Design review of a minibinder against a Flavobacteriaceae lipid-binding hydrolase

The target is a lipid-binding hydrolase from Flavobacteriaceae.

Target sequence: MKDITKKLSFLLLGFALMSSLFSCENDDPVADPSNIVVEDITGDWWVIALEPDGETPAYGGDYVQFSTYATAANNTNFWLDDNDLWMELKAKVSLDPSTLTFSSVPDTEELYTGETVTITNGKFTKNSFTTPGSNTVVDEIQFEAEFSWDPGTVYVFKGYERTGKVADDNPHY

Starting binder sequence: SELEAMRAFVSEAVDVVFDRVPGLDASLIVGVEAEREGLDYDVRIFLRRALDDAQQRSVRQMVKVSLGPGATAEVHFEVVPQ

In silico complex, binder last:
């Protein structure tokens, strides 16, 4: 079930890219329906922002749904996006596809607030978390963020891949 | 500012989309205006010439995808007189 939902979201993104490749660019565009560079880490996640101790929910918060997805340029950059929820974070980050680590340039633009953010120590870990509702093994995400509106505080973000099953949705930390 | 950041993001995405759709490139764009409420975008693309239906469909689809999986987008095309 999770794989089908992930494939559907992936197919929509791939369809848009394939549409541009099917045109007059060349006679025989890519045969596969998708060529998304960051395909392996594209998805939806349940992520919590923690205080620098890595344990205490920041501002008494809970899990928020994040999305990771390709930029329009379709390179090794991707959007790290909390969907304009609790912390308000949408920033471009750079993936090392060989290590599945990521980071931003210092003081990169944060698109929801117009402030800046610095993303460090980003990492995806494959098949490392078992969801408590459905016992599905999924990937994990983690990173650190320092926001220009709270300088000197490096928040710790930890999360896991959304399954889309009712048993797993709207988790609590 | 938030508005400036959002408009720069949308404009860059539109430029890239135009360079990827057959028969189009970013030189056709006179300007891009955008508003956002939550994840709902209203995008106006001012053009030197009209797009055909297939081109409009491709641009709408690729812009919507580029704005994010949770986003909605209304994309409007306006031809600017010379």
């Amino acid at each position: 079930m999770k794989d089908i939902t992930k494939k559907l979201s992936f197919l929509l993104l791939g369809f848009a890219l394939m549409s541009s490749l099917f045109s007059c660019e060349n006679d025989d565009p890519v045969a596969d329906p998708s060529n998304i560079v960051v395909e392996d880490i594209t998805g939806d996640w349940w992520v919590i922002a923690l205080e620098p101790d890595g344990e205490t929910p920041a501002y008494g918060g809970d899990y928020v749904q994040f999305s990771t997805y390709a930029t329009a340029a379709n390179n090794t950059n991707f959007w790290l996006d909390d969907n304009d929820l609790w912390m308000e974070l949408k920033a471009k980050v750079s993936l090392d596809p060989s290590t599945l680590t990521f980071s931003s340039v210092p003081d990169t633009e944060e698109l929801y607030t117009g402030e800046t953010v610095t993303i460090t120590n980003g990492k995806f870990t494959k098949n490392s978390f078992t969801t408590p509702g459905s016992n599905t093994v999924v990937d994990e995400i983690q990173f650190e963020a320092e926001f220009s509106w709270d300088p000197g505080t490096v928040y710790v973000f930890k999360g896991y891949e959304r399954t889309g099953k009712v048993a797993d949705d709207n988790p609590h930390y | 500012s938030e508005l400036e950041a959002m408009r720069a993001f949308v404009s860059e995405a539109v430029d890239v989309v135009f360079d990827r759709v057959p028969g189009l490139d970013a030189s056709l764009i006179v300007g891009v205006e955008a508003e956002r409420e939550g994840l709902d975008y209203d995008v106006r693309i001012f053009l030197r010439r009209a797009l055909d239906d297939a081109q409009q469909r491709s641009v709408r689809q690729m812009v919507k995808v580029s704005l994010g999986p949770g986003a909605t987008a209304e994309v409007h095309f306006e031809v600017v007189p010379q």

Every structure and binding effect described here is computed rather than measured.

Trial 1 makes V21H and Q61R in the starting binder, which serves as the template until a variant betters it. Val21, in a loop, has no consistent target contact, and Gln61 in helix 2 rests against target Phe15. Next to the template, this variant is predicted to bind worse. It cannot be placed reliably on the target, so the contacts offer no explanation, and both mutations are dropped.

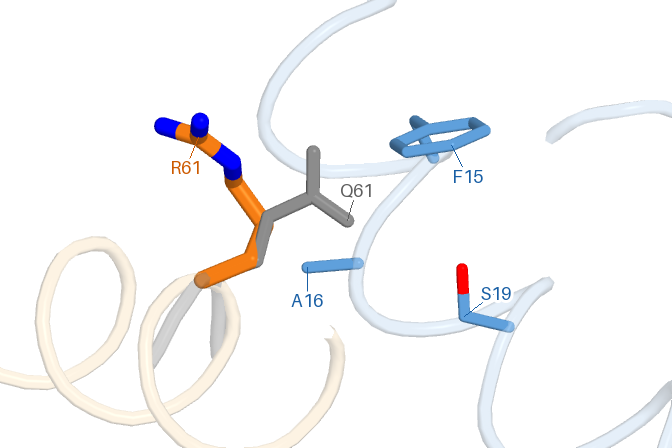
Q61R overlaid on the template's pose near target Phe15, Ala16 and Ser19, with the old side chain gray, the new one orange and target residues blue. These views use one predicted model apiece and draw its polar contacts as dashes; the discussion ignores those that don't recur across predictions.

Trial 2 makes L67P in helix 2, where the backbone of Leu67 hydrogen-bonds to target Lys90. Predicted binding deteriorates sharply, and no dependable pose emerges. Proline restricts the backbone and lacks an amide hydrogen, so it may distort the end of the helix that presents this bond. Leu67 stays.

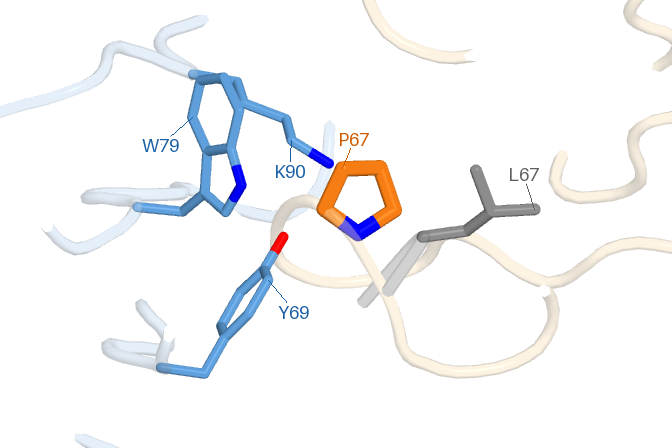
L67P overlaid on the template's pose, with target Tyr69, Trp79 and Lys90.

Trial 3 combines F9V and G68A. Phe9 in helix 1 nestles against target Trp79, Lys90 and Leu111, while loop residue Gly68 grazes target Tyr69. The short version is likely much worse binding, and neither mutation is kept. The variant's placement is uncertain. Valine may be too small to cover the surface that the phenyl ring does, although alanine could also strain a loop that needs glycine's flexibility.

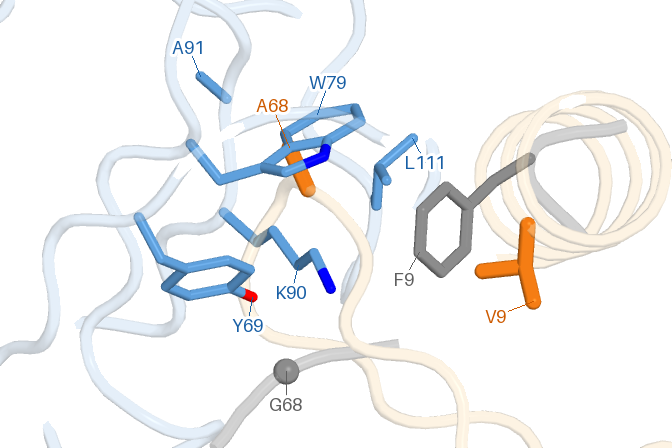
F9V and G68A overlaid on the template's pose, with target Tyr69, Trp79, Lys90 and Leu111.

Trial 4 makes V65L in helix 2 and G70R in the following loop, where neither original residue engages the target consistently. The modelled interface is plausibly more stable, and this variant becomes the template. In a shifted pose, Leu65 reaches target Met18, while Arg70 forms a salt bridge with target Asp44, hydrogen-bonds to Gln65 and lies against Gln65 and Asn83. Binder Val16 also picks up target Ala73. Both longer side chains appear to reach unused surface, but their contributions cannot be separated.

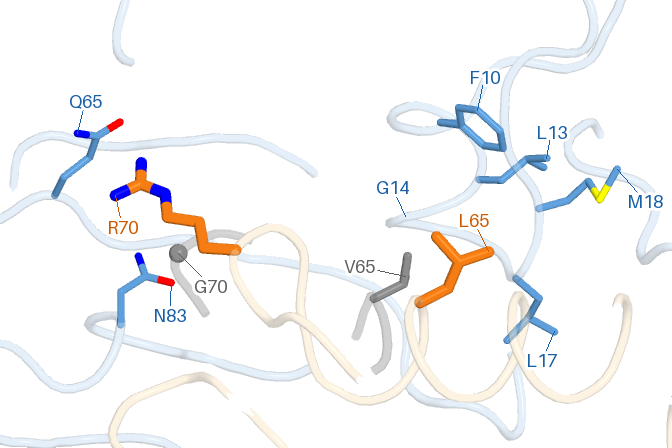
G70R and V65L, with target residues including Met18, Gln65 and Asn83.

Trial 5 pairs E2D with L39M. Glu2 in helix 1 touches target Thr113, and loop residue Leu39 sits against target Asn83 and Tyr112. The pair hurts predicted binding and is set aside. The pose shifts, with Asp2 still at target Thr113 and Met39 retaining Tyr112 but losing Asn83. Branched leucine may fit this spot better than flexible methionine, though the shorter acid could share the blame.

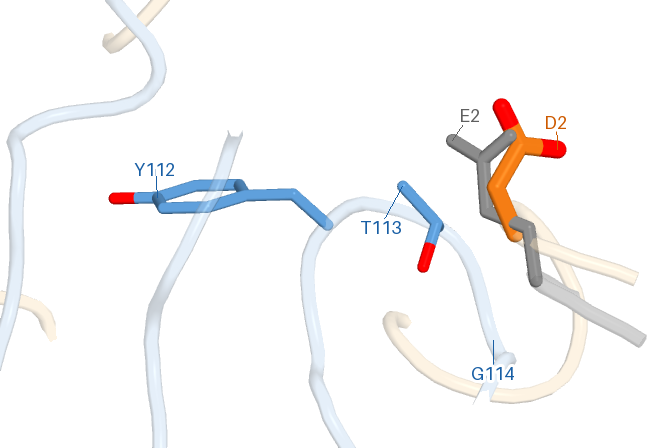
E2D beside target Tyr112, Thr113 and Gly114.

Trial 6 combines E2D with R20A, both in helix 1. Glu2 touches target Thr113, and Arg20 hydrogen-bonds to the backbone of target Ala72. Compared with the template, this variant is expected to bind far worse, and it is dropped. In the shifted pose Asp2 keeps its neighbour, while Ala20 has no lasting contact. Since the previous trial also carries E2D, the steeper decline suggests that losing Arg20 costs more than replacing Leu39.

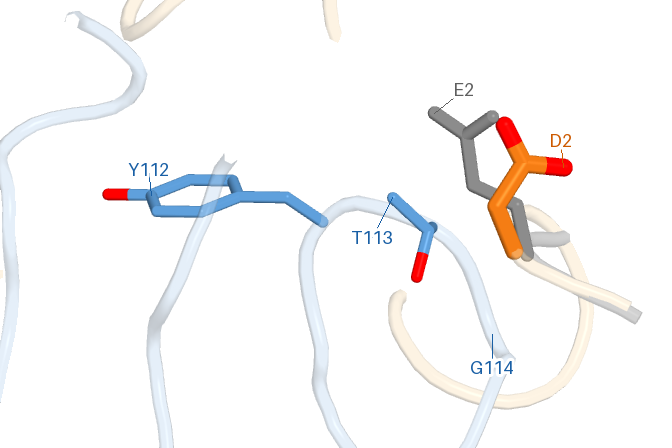
E2D, with target Tyr112, Thr113 and Gly114 drawn.

Trial 7 makes R20N and R36Q. Arg20 bonds to the backbone of target Ala72, while Arg36 in strand 1 forms a salt bridge with target Asp84 and leans on Tyr112. Relative to the template, computed binding deteriorates greatly, and no trustworthy pose is found. The shorter, neutral amides probably lack the reach and charge these contacts need. Both arginines stay.

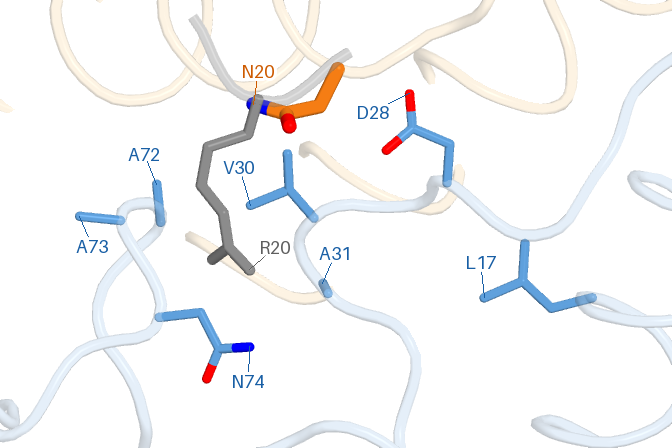
R20N among target residues including Val30, Ala31, Ala72 and Ala73.

Trial 8 tests R20F with Q61D. Arg20 has its bond to target Ala72, and Gln61 in this template rests on target Met18. In short, binding is likely worse, and the template stands. As the pose shifts, Phe20 finds target Val30, Asp61 has no regular partner, and binder Arg70 loses its salt bridge to target Asp44. The new hydrophobic contact apparently fails to make up for what is lost.

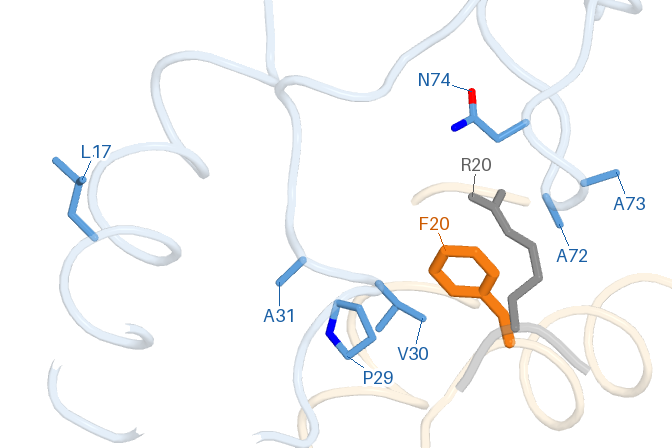
R20F near target Pro29, Val30, Ala72 and Ala73.

Trial 9 introduces A5H and R70L. Ala5 in helix 1 touches target Glu109, and Arg70 engages target Asp44, Gln65 and Asn83. The predicted interface is much less stable, so neither mutation is carried forward. The binder shifts, leaving His5 without a consistent contact and Leu70 only brushing target Leu85. Leucine cannot reproduce arginine's salt bridge or hydrogen bond, which is a likely cause, though histidine may also fit poorly.

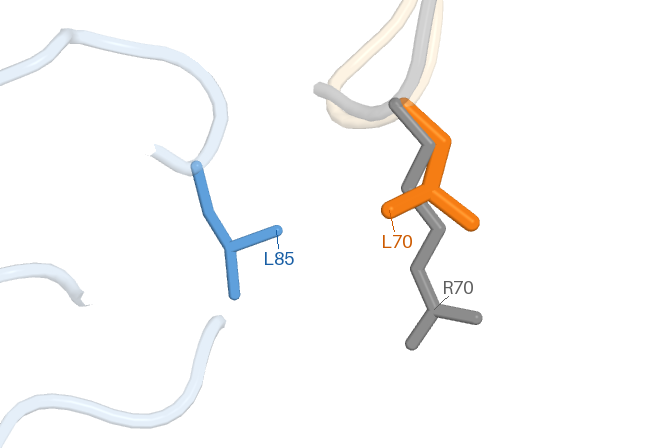
R70L beside target Leu85, with the earlier binder overlaid on the new pose.

Trial 10 makes M62V and P69L. Met62 in helix 2 skims target Ala31, and loop residue Pro69 lies against target Ser67 and Tyr69. The mutations hurt modelled binding and are discarded. The binder adopts a different pose, with Val62 against target Tyr59 and Trp149, and Leu69 against target Gly61, Asp62 and Trp86. Proline's rigidity may help shape the loop for the original site, but so large a move obscures the cause.

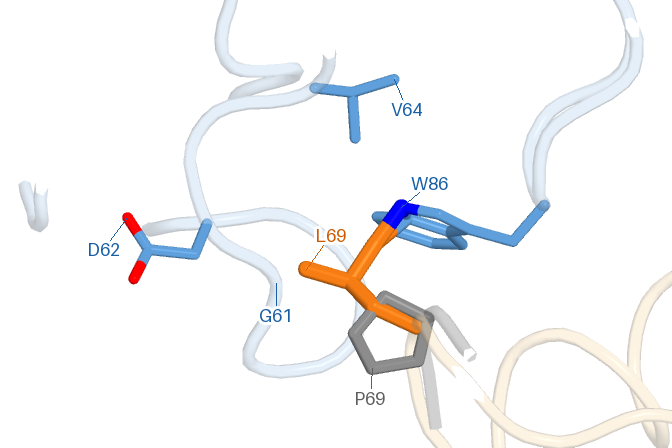
P69L with target Gly61, Asp62, Val64 and Trp86, the earlier binder overlaid on the new pose.

Trial 11 combines R20L and R70T, replacing the arginine that bonds to target Ala72 and the one that engages target Asp44, Gln65 and Asn83. Next to the template, the variant is predicted to bind far worse, and it is dropped. It sits differently on the target, and neither Leu20 nor Thr70 holds a contact. This fits the idea that long hydrogen-bond donors at these positions help anchor the binder.

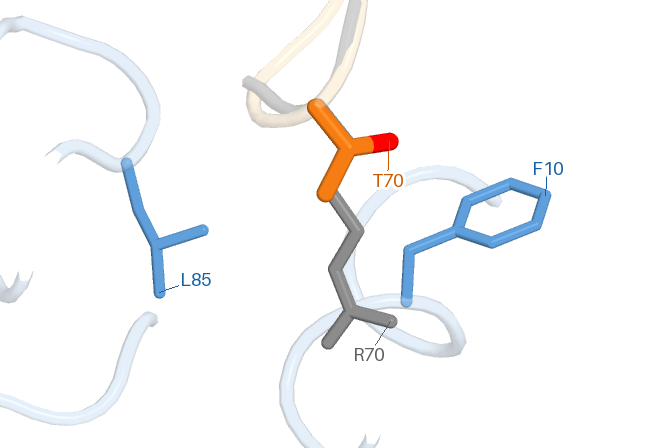
R70T with target Phe10 and Leu85, the earlier binder overlaid on the new pose.

Trial 12 makes A8R in helix 1 and V43I in strand 2, both at positions without regular target contact. Predicted binding improves, and both mutations enter the template. Arg8 forms a salt bridge with target Glu109, while Ile43 remains unengaged. The pose shifts, so that the backbone of binder Ser66 hydrogen-bonds to target Lys90 and Arg70 gives up its salt bridge to target Asp44. The new charge pair is the more obvious explanation, but isoleucine could help through the binder's own packing.

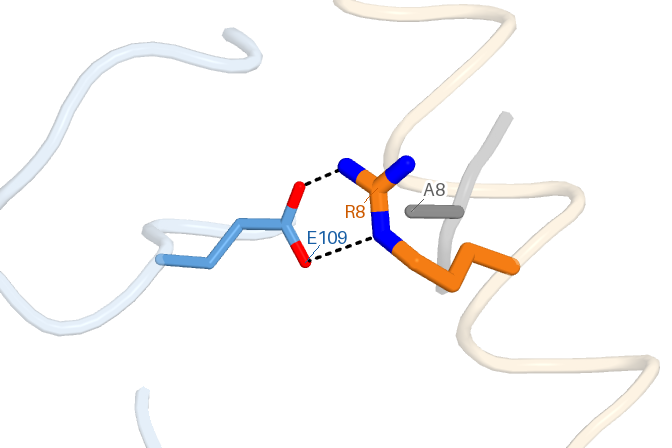
A8R beside target Glu109.

Trial 13 pairs R7K with L65F. Arg7 in helix 1 has no consistent partner, and Leu65 now lies only lightly against target Pro33, Tyr69 and Ala70. The short version is likely worse binding, which leaves the template unchanged. Lys7 is also unengaged, and Phe65 meets target Ile36. The accompanying shift separates binder Ser58 from target Val30 and breaks the bond between binder Ser66 and target Lys90. The bulkier ring may be displacing helix 2.

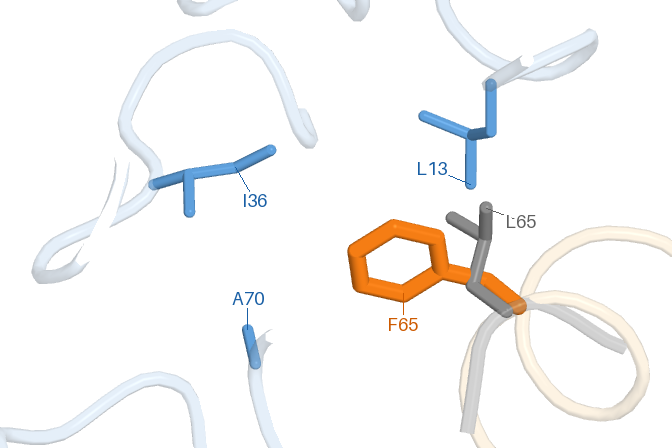
L65F with target Leu13, Ile36 and Ala70, the earlier binder overlaid on the new pose.

Trial 14 makes A5R alone, at the helix 1 alanine that touches target Glu109. The modelled interface is plausibly more stable, and this variant becomes the template. Arg5 hydrogen-bonds to the backbone of target Leu111, Tyr112 and Thr113, and lies along Leu111, Thr113 and Gly114. The pose shifts at some cost: binder Glu2 leaves target Tyr112 and Thr113 and approaches the like-charged Asp84, and binder Arg36 loses a hydrogen bond to the backbone of target Tyr112. Arginine's reach and its ability to donate to several carbonyls probably outweigh these losses. The shorter histidine of trial 9 makes no such contacts.

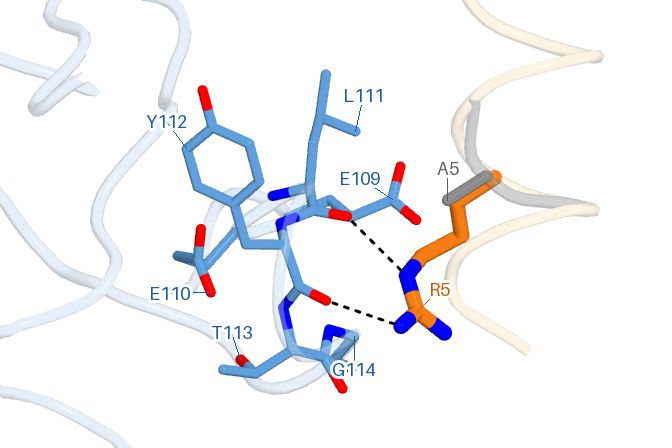
A5R along target Glu109 to Gly114, with the earlier binder overlaid on the new pose.

Trial 15 makes R8A and R70G, returning both positions to their starting residues. Arg8 has its salt bridge to target Glu109, and Arg70 rests against target Asp44 and Gln65. The pair badly hurts predicted binding and is rejected. In the shifted pose Ala8 has no partner, Gly70 makes a backbone-to-backbone hydrogen bond with target Leu85, and binder Arg20 loses touch with target Ala73. At least one of the removed arginines seems important, though this trial cannot say which.

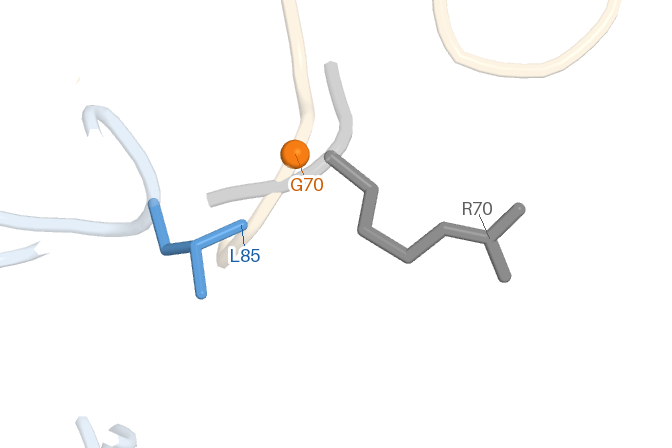
R70G beside target Leu85, with the earlier binder overlaid on the new pose.

The best design is the template from trial 14, which carries A5R, A8R, V43I, V65L and G70R. It is predicted to bind far better than the starting binder, and its interface is modelled with confidence.

Final binder sequence: SELERMRRFVSEAVDVVFDRVPGLDASLIVGVEAEREGLDYDIRIFLRRALDDAQQRSVRQMVKLSLGPRATAEVHFEVVPQ

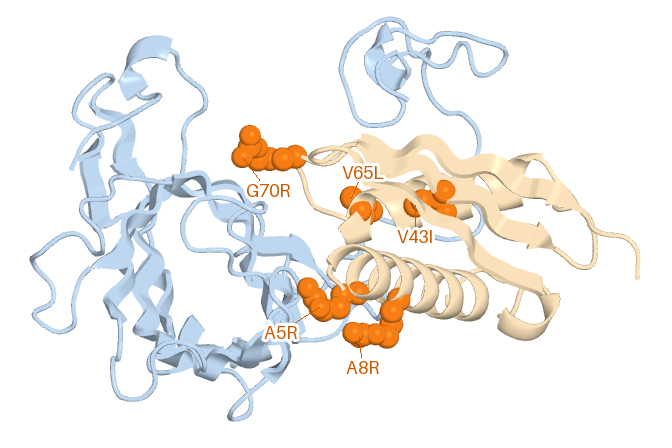
The whole final complex, with the target pale blue, the binder pale orange and the side chains that differ from the start as orange spheres.

The predictions favor a binder that reaches this target's acidic side chains and exposed backbone with long, positively charged hydrogen-bond donors. Helix 1 carries much of the interface, with Arg5 on the backbone of target Leu111 to Thr113, Arg8 paired with target Glu109, and Arg20 on the backbone of target Ala72. Elsewhere, Arg36 pairs with target Asp84, and Arg70 lies against target Asp44 and Gln65, although its earlier salt bridge is absent from the final model. Among these arginines, only Arg5 has its benefit isolated by a single mutation, and the case for the others rests on paired changes.

Alongside these polar contacts, the predictions favor keeping the existing nonpolar fit. That means aromatic Phe9 against target Trp79, Lys90 and Leu111, compact Val16 against target Ala72 and Ala73, Leu39 against target Asn83, Leu65 against target Pro33, and Pro69 against target Ser67 and Tyr69. Small residues in helix 2 complete the surface, with Ser58 bonding to the backbone of target Ala31 and Ser66 touching target Ala72, though neither they nor Val16 are varied here. Binder Glu2 near target Asp84 remains a possible repulsion, and a neutral residue there is untested.

The predictions disfavor proline at binder position 67 and variants that trade the interface arginines for shorter or nonpolar residues. With less certainty, because each comes with a second mutation, they also argue against shrinking Phe9, replacing Pro69 with leucine and enlarging Leu65 to phenylalanine.